The target is a lipocalin family protein from Chitinophagaceae.

Target sequence: MKKMILSMVAFAALVYSCSKDDDKDSTNELIVGKWSMESQYRNVVTNNVGKRDTTKFPAGIQTWEFTSNGKAYIYVMTAGGAARDTGDYSISGSNVIIKQKALADTFKLVTISSSSLQAYKKLISSSTKYTEYWFNYKKQ

Starting nanobody, numbered sequentially along the chain: QVQLQESGGGLVQAGGSLRLSCVASGRNLSRASEVWFRQAPGKERKFVAAIIGKKPMYAESVKGRFTISRDNAKNTVHLQMNSLKPEDTAVYYCHSWGPRGTLNYWGKGTQVTVSS

Backbone model:
């Protein structure tokens, strides 16, 4: 954090933050933009035995968009045409949280760069079964 | 939620035709998209055809040979496959998006085998 609230300035020691132009590591800045789903890796684990598959998607079939003002859009191509869902997002550590009304989805950002993003989600079905998803996106 | 069932697969000689069907049932069908994918042995599952609104969309490898159509009254999508080639041999899957466009529903697939 490079900006300080005045009440603590005397002890803030001066973080004249070196807001260097190469702050490309900030997740909040990197995530902004449109991301096309490229592929999806799935691992279905039953009794500690995994079954894996990979799906490659055509460009544009599903897109995430994150705006600088905290909006999230999910675009999908459907039989009824292109559809868009709207929500808000926030970043908490390595997680992105996408909210729509009272519902929230949390994805772990396994990797993110200026050109690619991998998100992870684990769904638990029972004490012996869970499913892991890796969603691979490319910046548009 | 959504259940997808494919049918119409089988064994056919090169140059022949098959017609696949995908029937969607269950709840929350308003966002359903019955997109066709296929998976050859040892390969990734890859896009084949979709209807987006009223516009068909095809993978380059099948354009001109396959025709996709939709029967909205029956929540059914058909894939007419003509001029079949051995490289069309695969399990064909129907796909639909889950809620909010992040998870996927898949059918069990239907085997298509094209002999030379």
């Amino acid at each position: 954090m490079k900006k300080m609230i005045l009440s603590m300035v005397a002890f803030a020691a001066l973080v004249y933050s070196c807001s260097k132009d190469d702050d490309k590591d900030s997740t909040n800045e990197l995530i902004v933009g449109k991301w096309s789903m490229e592929s999806q890796y799935r691992n279905v684990v039953t009794n500690n035995v995994g079954k894996r598959d990979t799906t490659k998607f055509p460009a544009g079939i599903q897109t995430w968009e994150f705006t600088s003002n905290g909006k999230a859009y999910i675009y999908v191509m459907t039989a009824g045409g292109a559809a868009r869902d709207t929500g808000d997002y926030s970043i908490s550590g390595s997680n992105v949280i996408i909210k729509q009304k009272a519902l929230a989805d949390t994805f772990k950002l396994v990797t993110i760069s200026s050109s690619s993003l991998q998100a992870y989600k684990k769904l638990i079905s029972s004490s012996t079964k869970y499913t892991e998803y890796w969603f691979n996106y490319k910046k548009q | 939620q959504v259940q997808l069932q494919e049918s119409g697969g089988g064994l056919v000689q090169a140059g022949g035709s098959l017609r696949l069907s995908c029937v969607a049932s269950g709840r929350n069908l308003s966002r359903a998209s019955e997109v066709w994918f296929r998976q050859a042995p040892g390969k990734e599952r890859k896009f084949v055809a979709a209807i987006i609104g009223k516009k068909p969309m095809y993978a380059e490898s099948v354009k001109g040979r396959f025709t996709i159509s939709r029967d909205n009254a029956k929540n059914t999508v058909h894939l007419q496959m003509n001029s079949l080639k051995p490289e069309d041999t695969a399990v064909y899957y129907c796909h639909s998006w889950g809620p909010r466009g992040t998870l996927n529903y898949w059918g069990k697939g239907t085997q298509v085998t094209v002999s030379s």

Every structure and binding outcome here was predicted by computation, and none was measured.

With leucine in place of Ala32 (CDR1) and glutamate in place of Thr102 (CDR3), the nanobody was predicted to be a much looser partner than the starting design, the initial reference. Thr102 had rested against the target's Trp64 and Phe107, where a charge might be unwelcome, while Ala32 had only grazed the target. No reliable pose emerged to separate their effects.

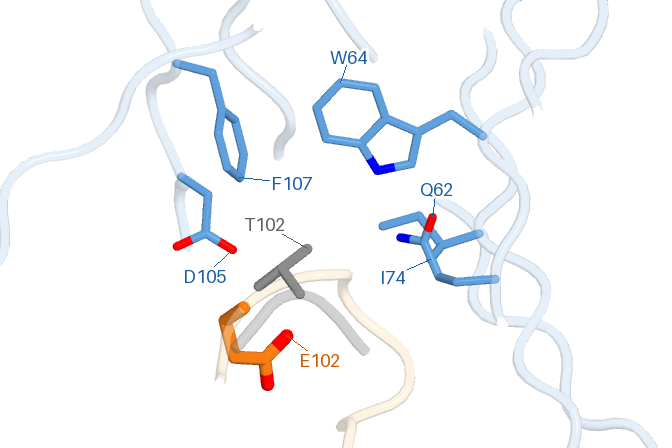
Glutamate in place of Thr102 near the target's Trp64 and Phe107, with old side chains gray, new ones orange and target residues blue. Throughout, dashed lines are the polar contacts of just the one model drawn; the text counts only contacts that most of the models share.

The short version for tyrosine in place of Trp97 and arginine in place of Asn104, both in CDR3: likely much worse binding. Trp97 had lain against the target's Met37, Phe57, Ile61, Gln62 and Val76, and Asn104 had hydrogen-bonded to its Gln40. A smaller ring might cover that largely hydrophobic patch poorly, but the variant could not be placed with confidence.

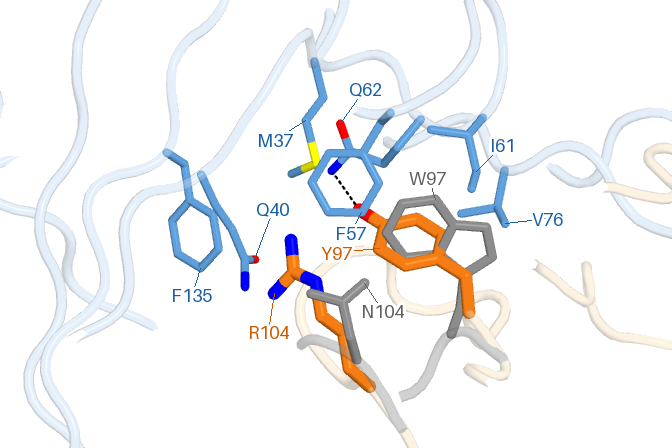
Tyrosine in place of Trp97 and arginine in place of Asn104, with the target's Gln40, Phe57 and Val76.

The variant with phenylalanine in place of Ile51 and leucine in place of Met57 (both CDR2), plus glycine in place of Thr102, looked computationally neither better nor worse than the reference. Phe51 remained peripheral, and Leu57 kept the contact with the target's Pro58. Gly102 gave up the aromatic packing, suggesting that it was dispensable or offset by new contacts elsewhere.

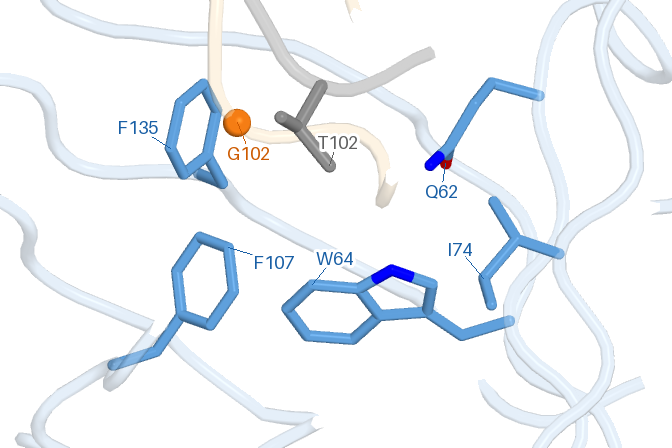
Glycine in place of Thr102, with the target's Trp64, Phe107 and Phe135.

In this binder, alanine in place of Ser33 (CDR1), aspartate in place of Gly101 (CDR3) and serine in place of Thr102 sharply reduced predicted binding. Ser33 had touched the target's Thr78, and Gly101 had made a backbone hydrogen bond to its Gln62. Aspartate might have been repelled by the target's nearby Asp105, though no dependable pose supported this.

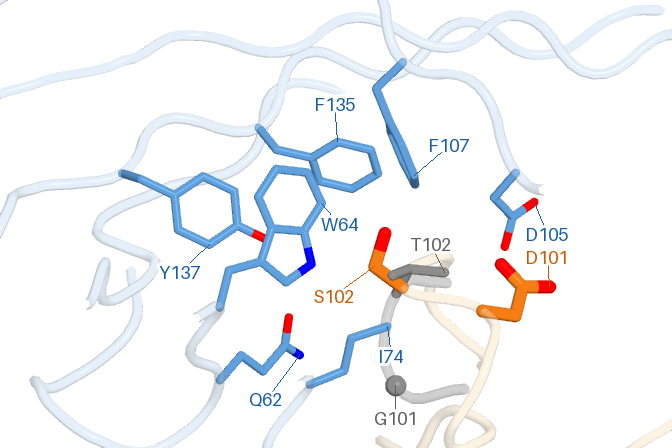
Aspartate in place of Gly101 and serine in place of Thr102, with the target's Gln62, Trp64 and Asp105.

Given lysine in place of Arg100 (CDR3) and phenylalanine in place of Asn104, the nanobody became a far looser partner in the prediction. Arg100 had formed a salt bridge with the target's Asp105. Lysine preserved the charge, whereas phenylalanine could not reproduce the asparagine's hydrogen bond. Without a credible complex, the cause stayed open.

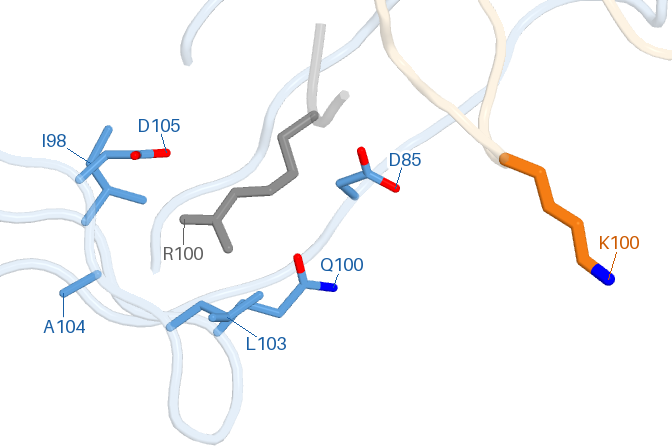
Lysine in place of Arg100, laid onto the earlier pose, near the target's Leu103 and Asp105.

For valine in place of Trp97 and tyrosine in place of Leu103 (CDR3), the forecast was much worse binding. The binder's Leu103 had nestled against the target's Leu123 and Tyr133. Valine offered far less surface than tryptophan and tyrosine needed more room than leucine, but the pose was too uncertain to assign blame.

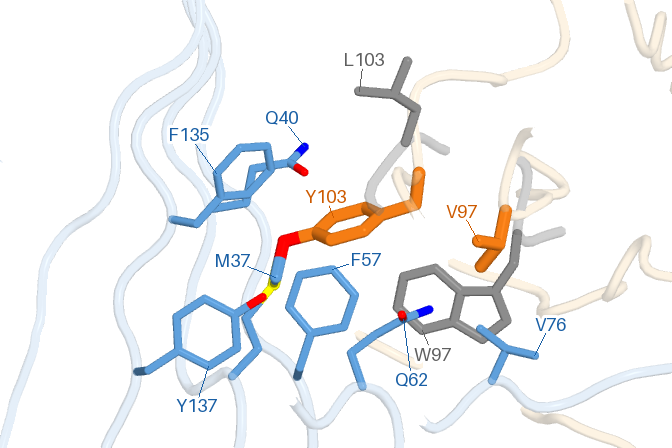
Valine in place of Trp97 and tyrosine in place of Leu103, with the target's Met37, Phe57 and Phe135.

The variant with alanine in place of His95 (CDR3) and glycine in place of Leu103 looked like a worse binder than the reference when modelled. Ala95 lost the histidine's light touch on the target's Phe57, and Gly103 merely skimmed its Gln40, Tyr133 and Phe135. Reduced hydrophobic packing was a plausible cost.

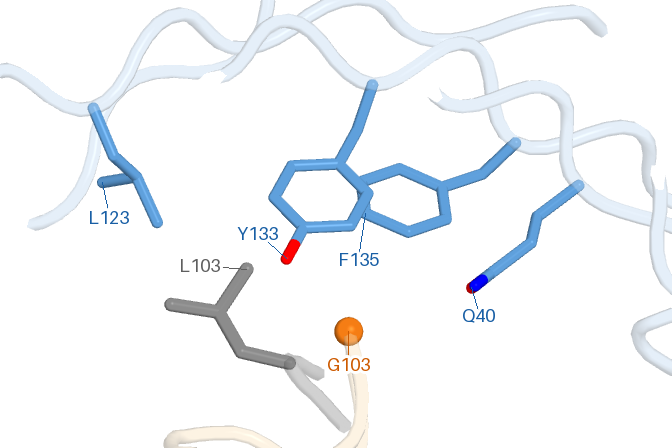
Glycine in place of Leu103, with the target's Leu123, Tyr133 and Phe135.

Tyrosine in place of Arg31 (CDR1) and proline in place of Leu103 left predicted binding about the same. Tyr31 exchanged the salt bridge to the target's Asp85 for a hydrogen bond and leaned on its Val76. Pro103 found other hydrophobic partners in the target's Met37, Phe57 and Phe135. Both apparently made fair substitutes, but the starting design remained the reference.

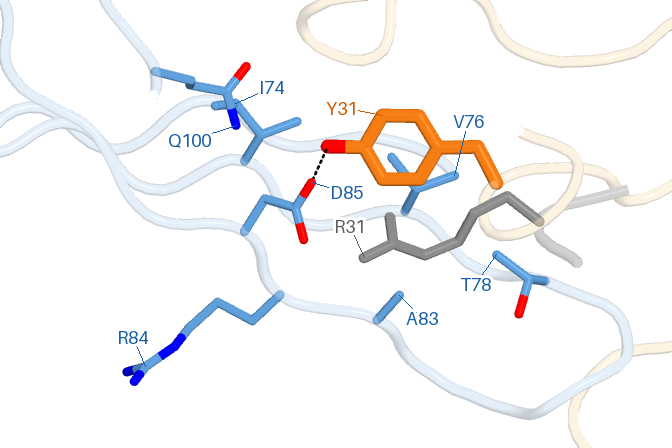
Tyrosine in place of Arg31, with the target's Val76 and Asp85.

With aspartate in place of Arg31, leucine in place of Ile52 (CDR2) and glutamate in place of Trp97, the target was expected to find the nanobody a much looser partner. The pose shifted: Asp31 made no lasting contact, and Leu52 kept the target's Met77 but lost its Gly81. Glu97 abandoned the hydrophobic patch for the target's Arg84, a salt bridge that seemingly could not repay the losses.

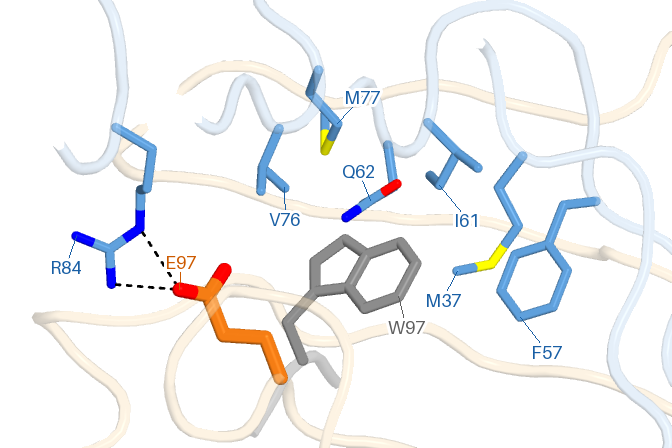
Glutamate in place of Trp97, with the target's Phe57, Val76 and Arg84.

The outlook for serine in place of Arg31, valine in place of Ile52 and methionine in place of Trp97: likely worse binding. Ser31 lost the salt bridge, while Val52 still met the target's Met77. Met97 held the target's Met37, Phe57 and Gln62 but missed Ile61 and Val76, suggesting that a slender hydrophobic chain only partly replaced the broad ring.

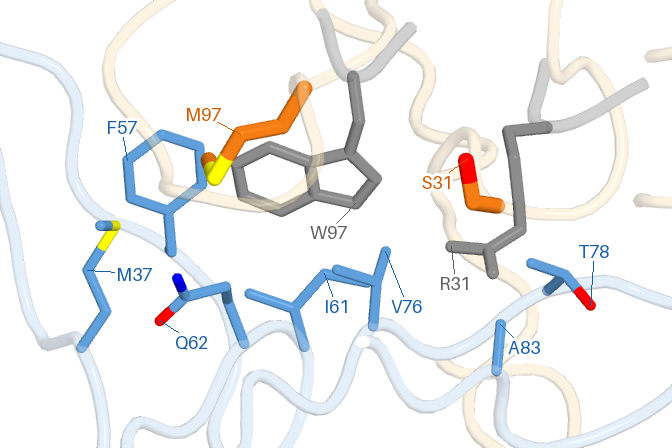
Methionine in place of Trp97 and serine in place of Arg31, with the target's Met37, Phe57 and Ala83.

The variant with asparagine in place of Arg31, arginine in place of Ser33 and leucine in place of Ile51 appeared, by prediction, far worse than the reference. Asparagine removed the charge that had paired with the target's Asp85, and arginine might have crowded its Thr78. Both ideas remained guesses, since no convincing pose was found.

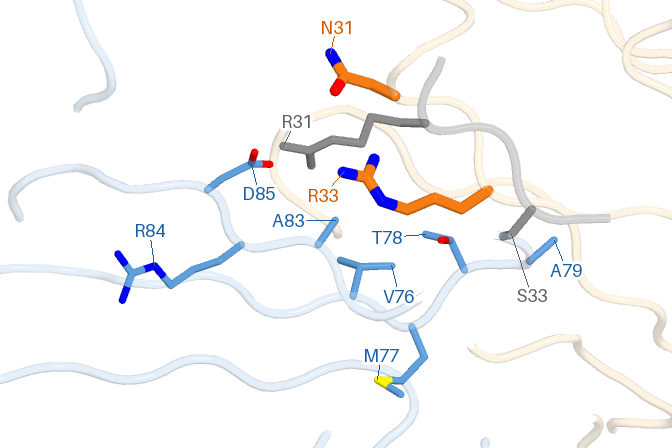
Arginine in place of Ser33 and asparagine in place of Arg31, with the target's Thr78 and Asp85.

Phenylalanine in place of Arg100 and tyrosine in place of Asn104 reduced computed binding. Phe100 packed broadly, including on the target's Ile98, Leu103 and Phe107, while Tyr104 hydrogen-bonded to its Asp105 and met its Leu123, Tyr133 and Phe135. The original salt bridge and the bond to the target's Gln40 were gone, however, and perhaps mattered more than the added surface.

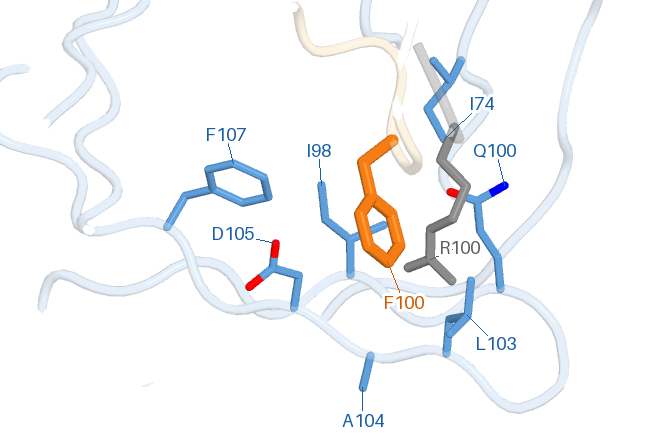
Phenylalanine in place of Arg100, with the target's Ile98, Asp105 and Phe107.

With glutamine in place of Gly98, alanine in place of Pro99 and serine in place of Gly101, all in CDR3, the nanobody was predicted to be a much tighter partner. Positions 98 and 99 had made no stable contact; now Gln98 brushed the target's Val76 and Ala99 packed against it. Ser101 lost the bond to the target's Gln62, while the binder's Ser33 moved onto Ile61 and its Arg31 bonded to the backbone of Arg84. Exchanging glycines and proline probably reshaped the loop, though no single replacement could be credited. This variant became the reference.

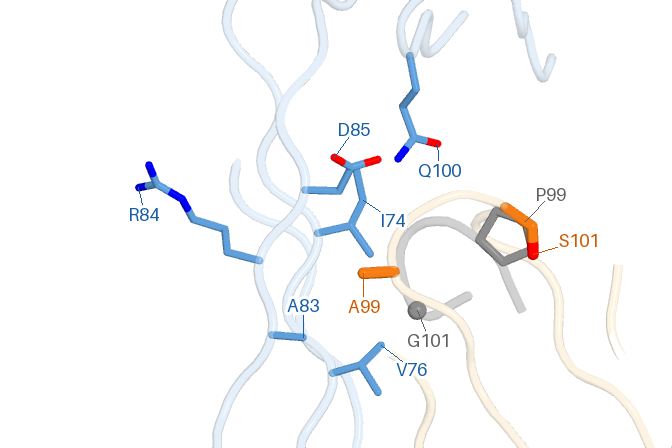
Alanine in place of Pro99 and serine in place of Gly101, with the old binder laid onto the new pose near the target's Val76 and Gln100.

The short version for leucine in place of Ile52 and lysine in place of Met57: likely better binding. Leu52 kept the target's Met77 and added its Pro58, which Met57 had only grazed. Lys57 made no persistent contact, and the binder's Ala99 gained the target's Ala83. Leucine's different branching might have suited this pose, although its effect was not isolated. Both replacements were carried into the new reference.

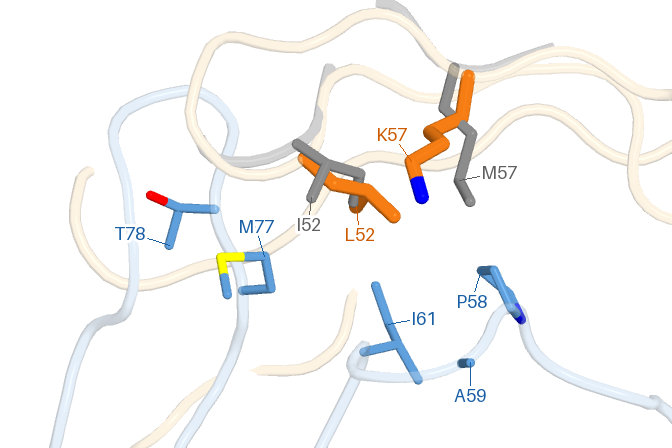
Leucine in place of Ile52 and lysine in place of Met57, with the target's Pro58 and Met77.

The variant with histidine in place of Leu52, phenylalanine in place of His95 and tyrosine in place of Ala99 looked like a much worse binder in the model. His52 lost the target's Pro58, while Phe95 retained its Phe57. Tyr99 left the target's Val76, Ala83 and Gln100 for Arg84 and Asp85, and the binder's Arg31 lost its hold there, suggesting that the large ring displaced it.

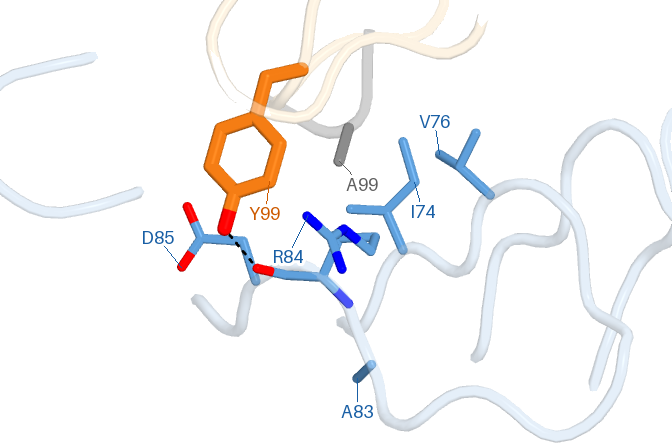
Tyrosine in place of Ala99, with the target's Val76, Arg84 and Asp85.

In this binder, aspartate in place of Arg31 and leucine in place of both Ser33 and Thr102 greatly reduced expected binding. Leu102 packed more widely, on the target's Trp64, Phe107 and Phe135, and Asp31 made a backbone hydrogen bond to its Arg84. But the pose moved, Leu33 traded the target's Ile61 for Val76, and CDR2 lost contacts with Pro58, Thr78 and Ala79, which probably outweighed the gain.

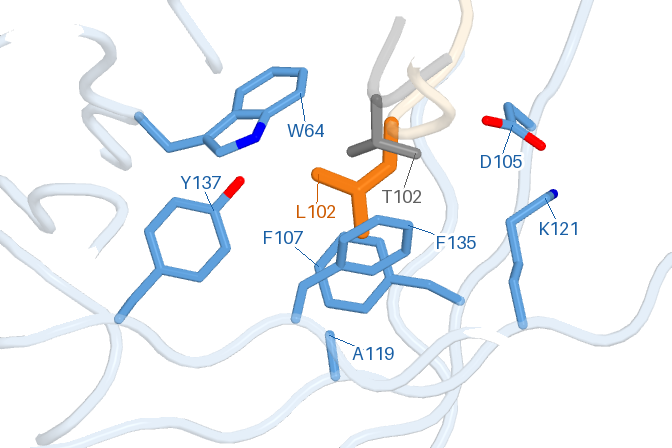
Leucine in place of Thr102, with the target's Trp64, Phe107 and Phe135.

With leucine in place of Ser33 and histidine in place of Asn104, the nanobody was predicted to be a far looser partner. Leu33 touched the target's Ile61 and Met77, while His104 gave up the bond to its Gln40 to rest on Phe135. The binder's Arg31 and Ala99 both lost the target's Ala83, hinting that added bulk disturbed the neighbouring loops.

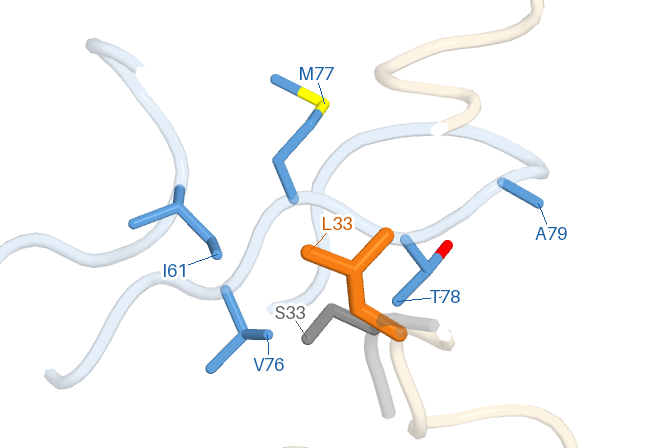
Leucine in place of Ser33, with the target's Ile61 and Met77.

The best design overall carried Leu52, Lys57, Gln98, Ala99 and Ser101. It was predicted to bind far better than the start, with a confidently modelled interface.

Final sequence: QVQLQESGGGLVQAGGSLRLSCVASGRNLSRASEVWFRQAPGKERKFVAAILGKKPKYAESVKGRFTISRDNAKNTVHLQMNSLKPEDTAVYYCHSWQARSTLNYWGKGTQVTVSS

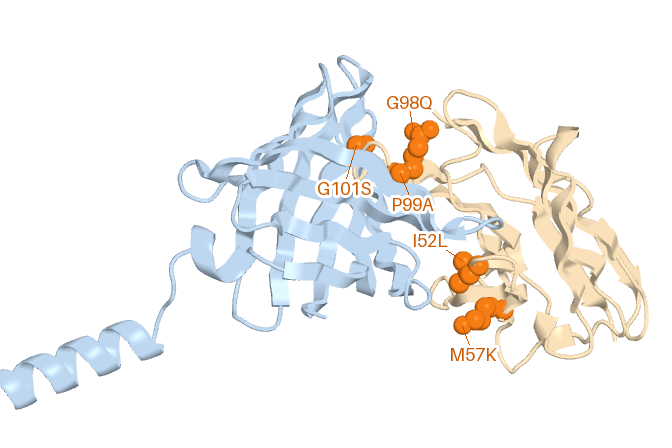
The final complex, with the target pale blue, the binder pale orange and side chains that differ from the start as orange spheres.

The predictions favor a broad aromatic side chain at binder position 97, where tryptophan covered the target's hydrophobic patch around Met37, Phe57, Ile61 and Val76. They also favor a small residue at 99 against the target's Val76 and Ala83, leucine at 52 against its Pro58 and Met77, and asparagine at 104 bonding to its Gln40. Binder position 103 seemed to need nonpolar packing, and 31 a long hydrogen-bond donor. The nanobody's framework residues Phe37, Phe47 and Trp106 supported these along the target's Thr55 to Pro58, while the CDR2 backbone paired with its Thr78 and Ala79.

The predictions disfavor replacing the binder's Trp97, Asn104 or Ser33, adding bulk at 99, or putting acidic residues at 31, 101 or 102. These replacements were all made in combination, so each warning is provisional. Extra contacts alone were a poor guide, because they often came at the expense of existing ones.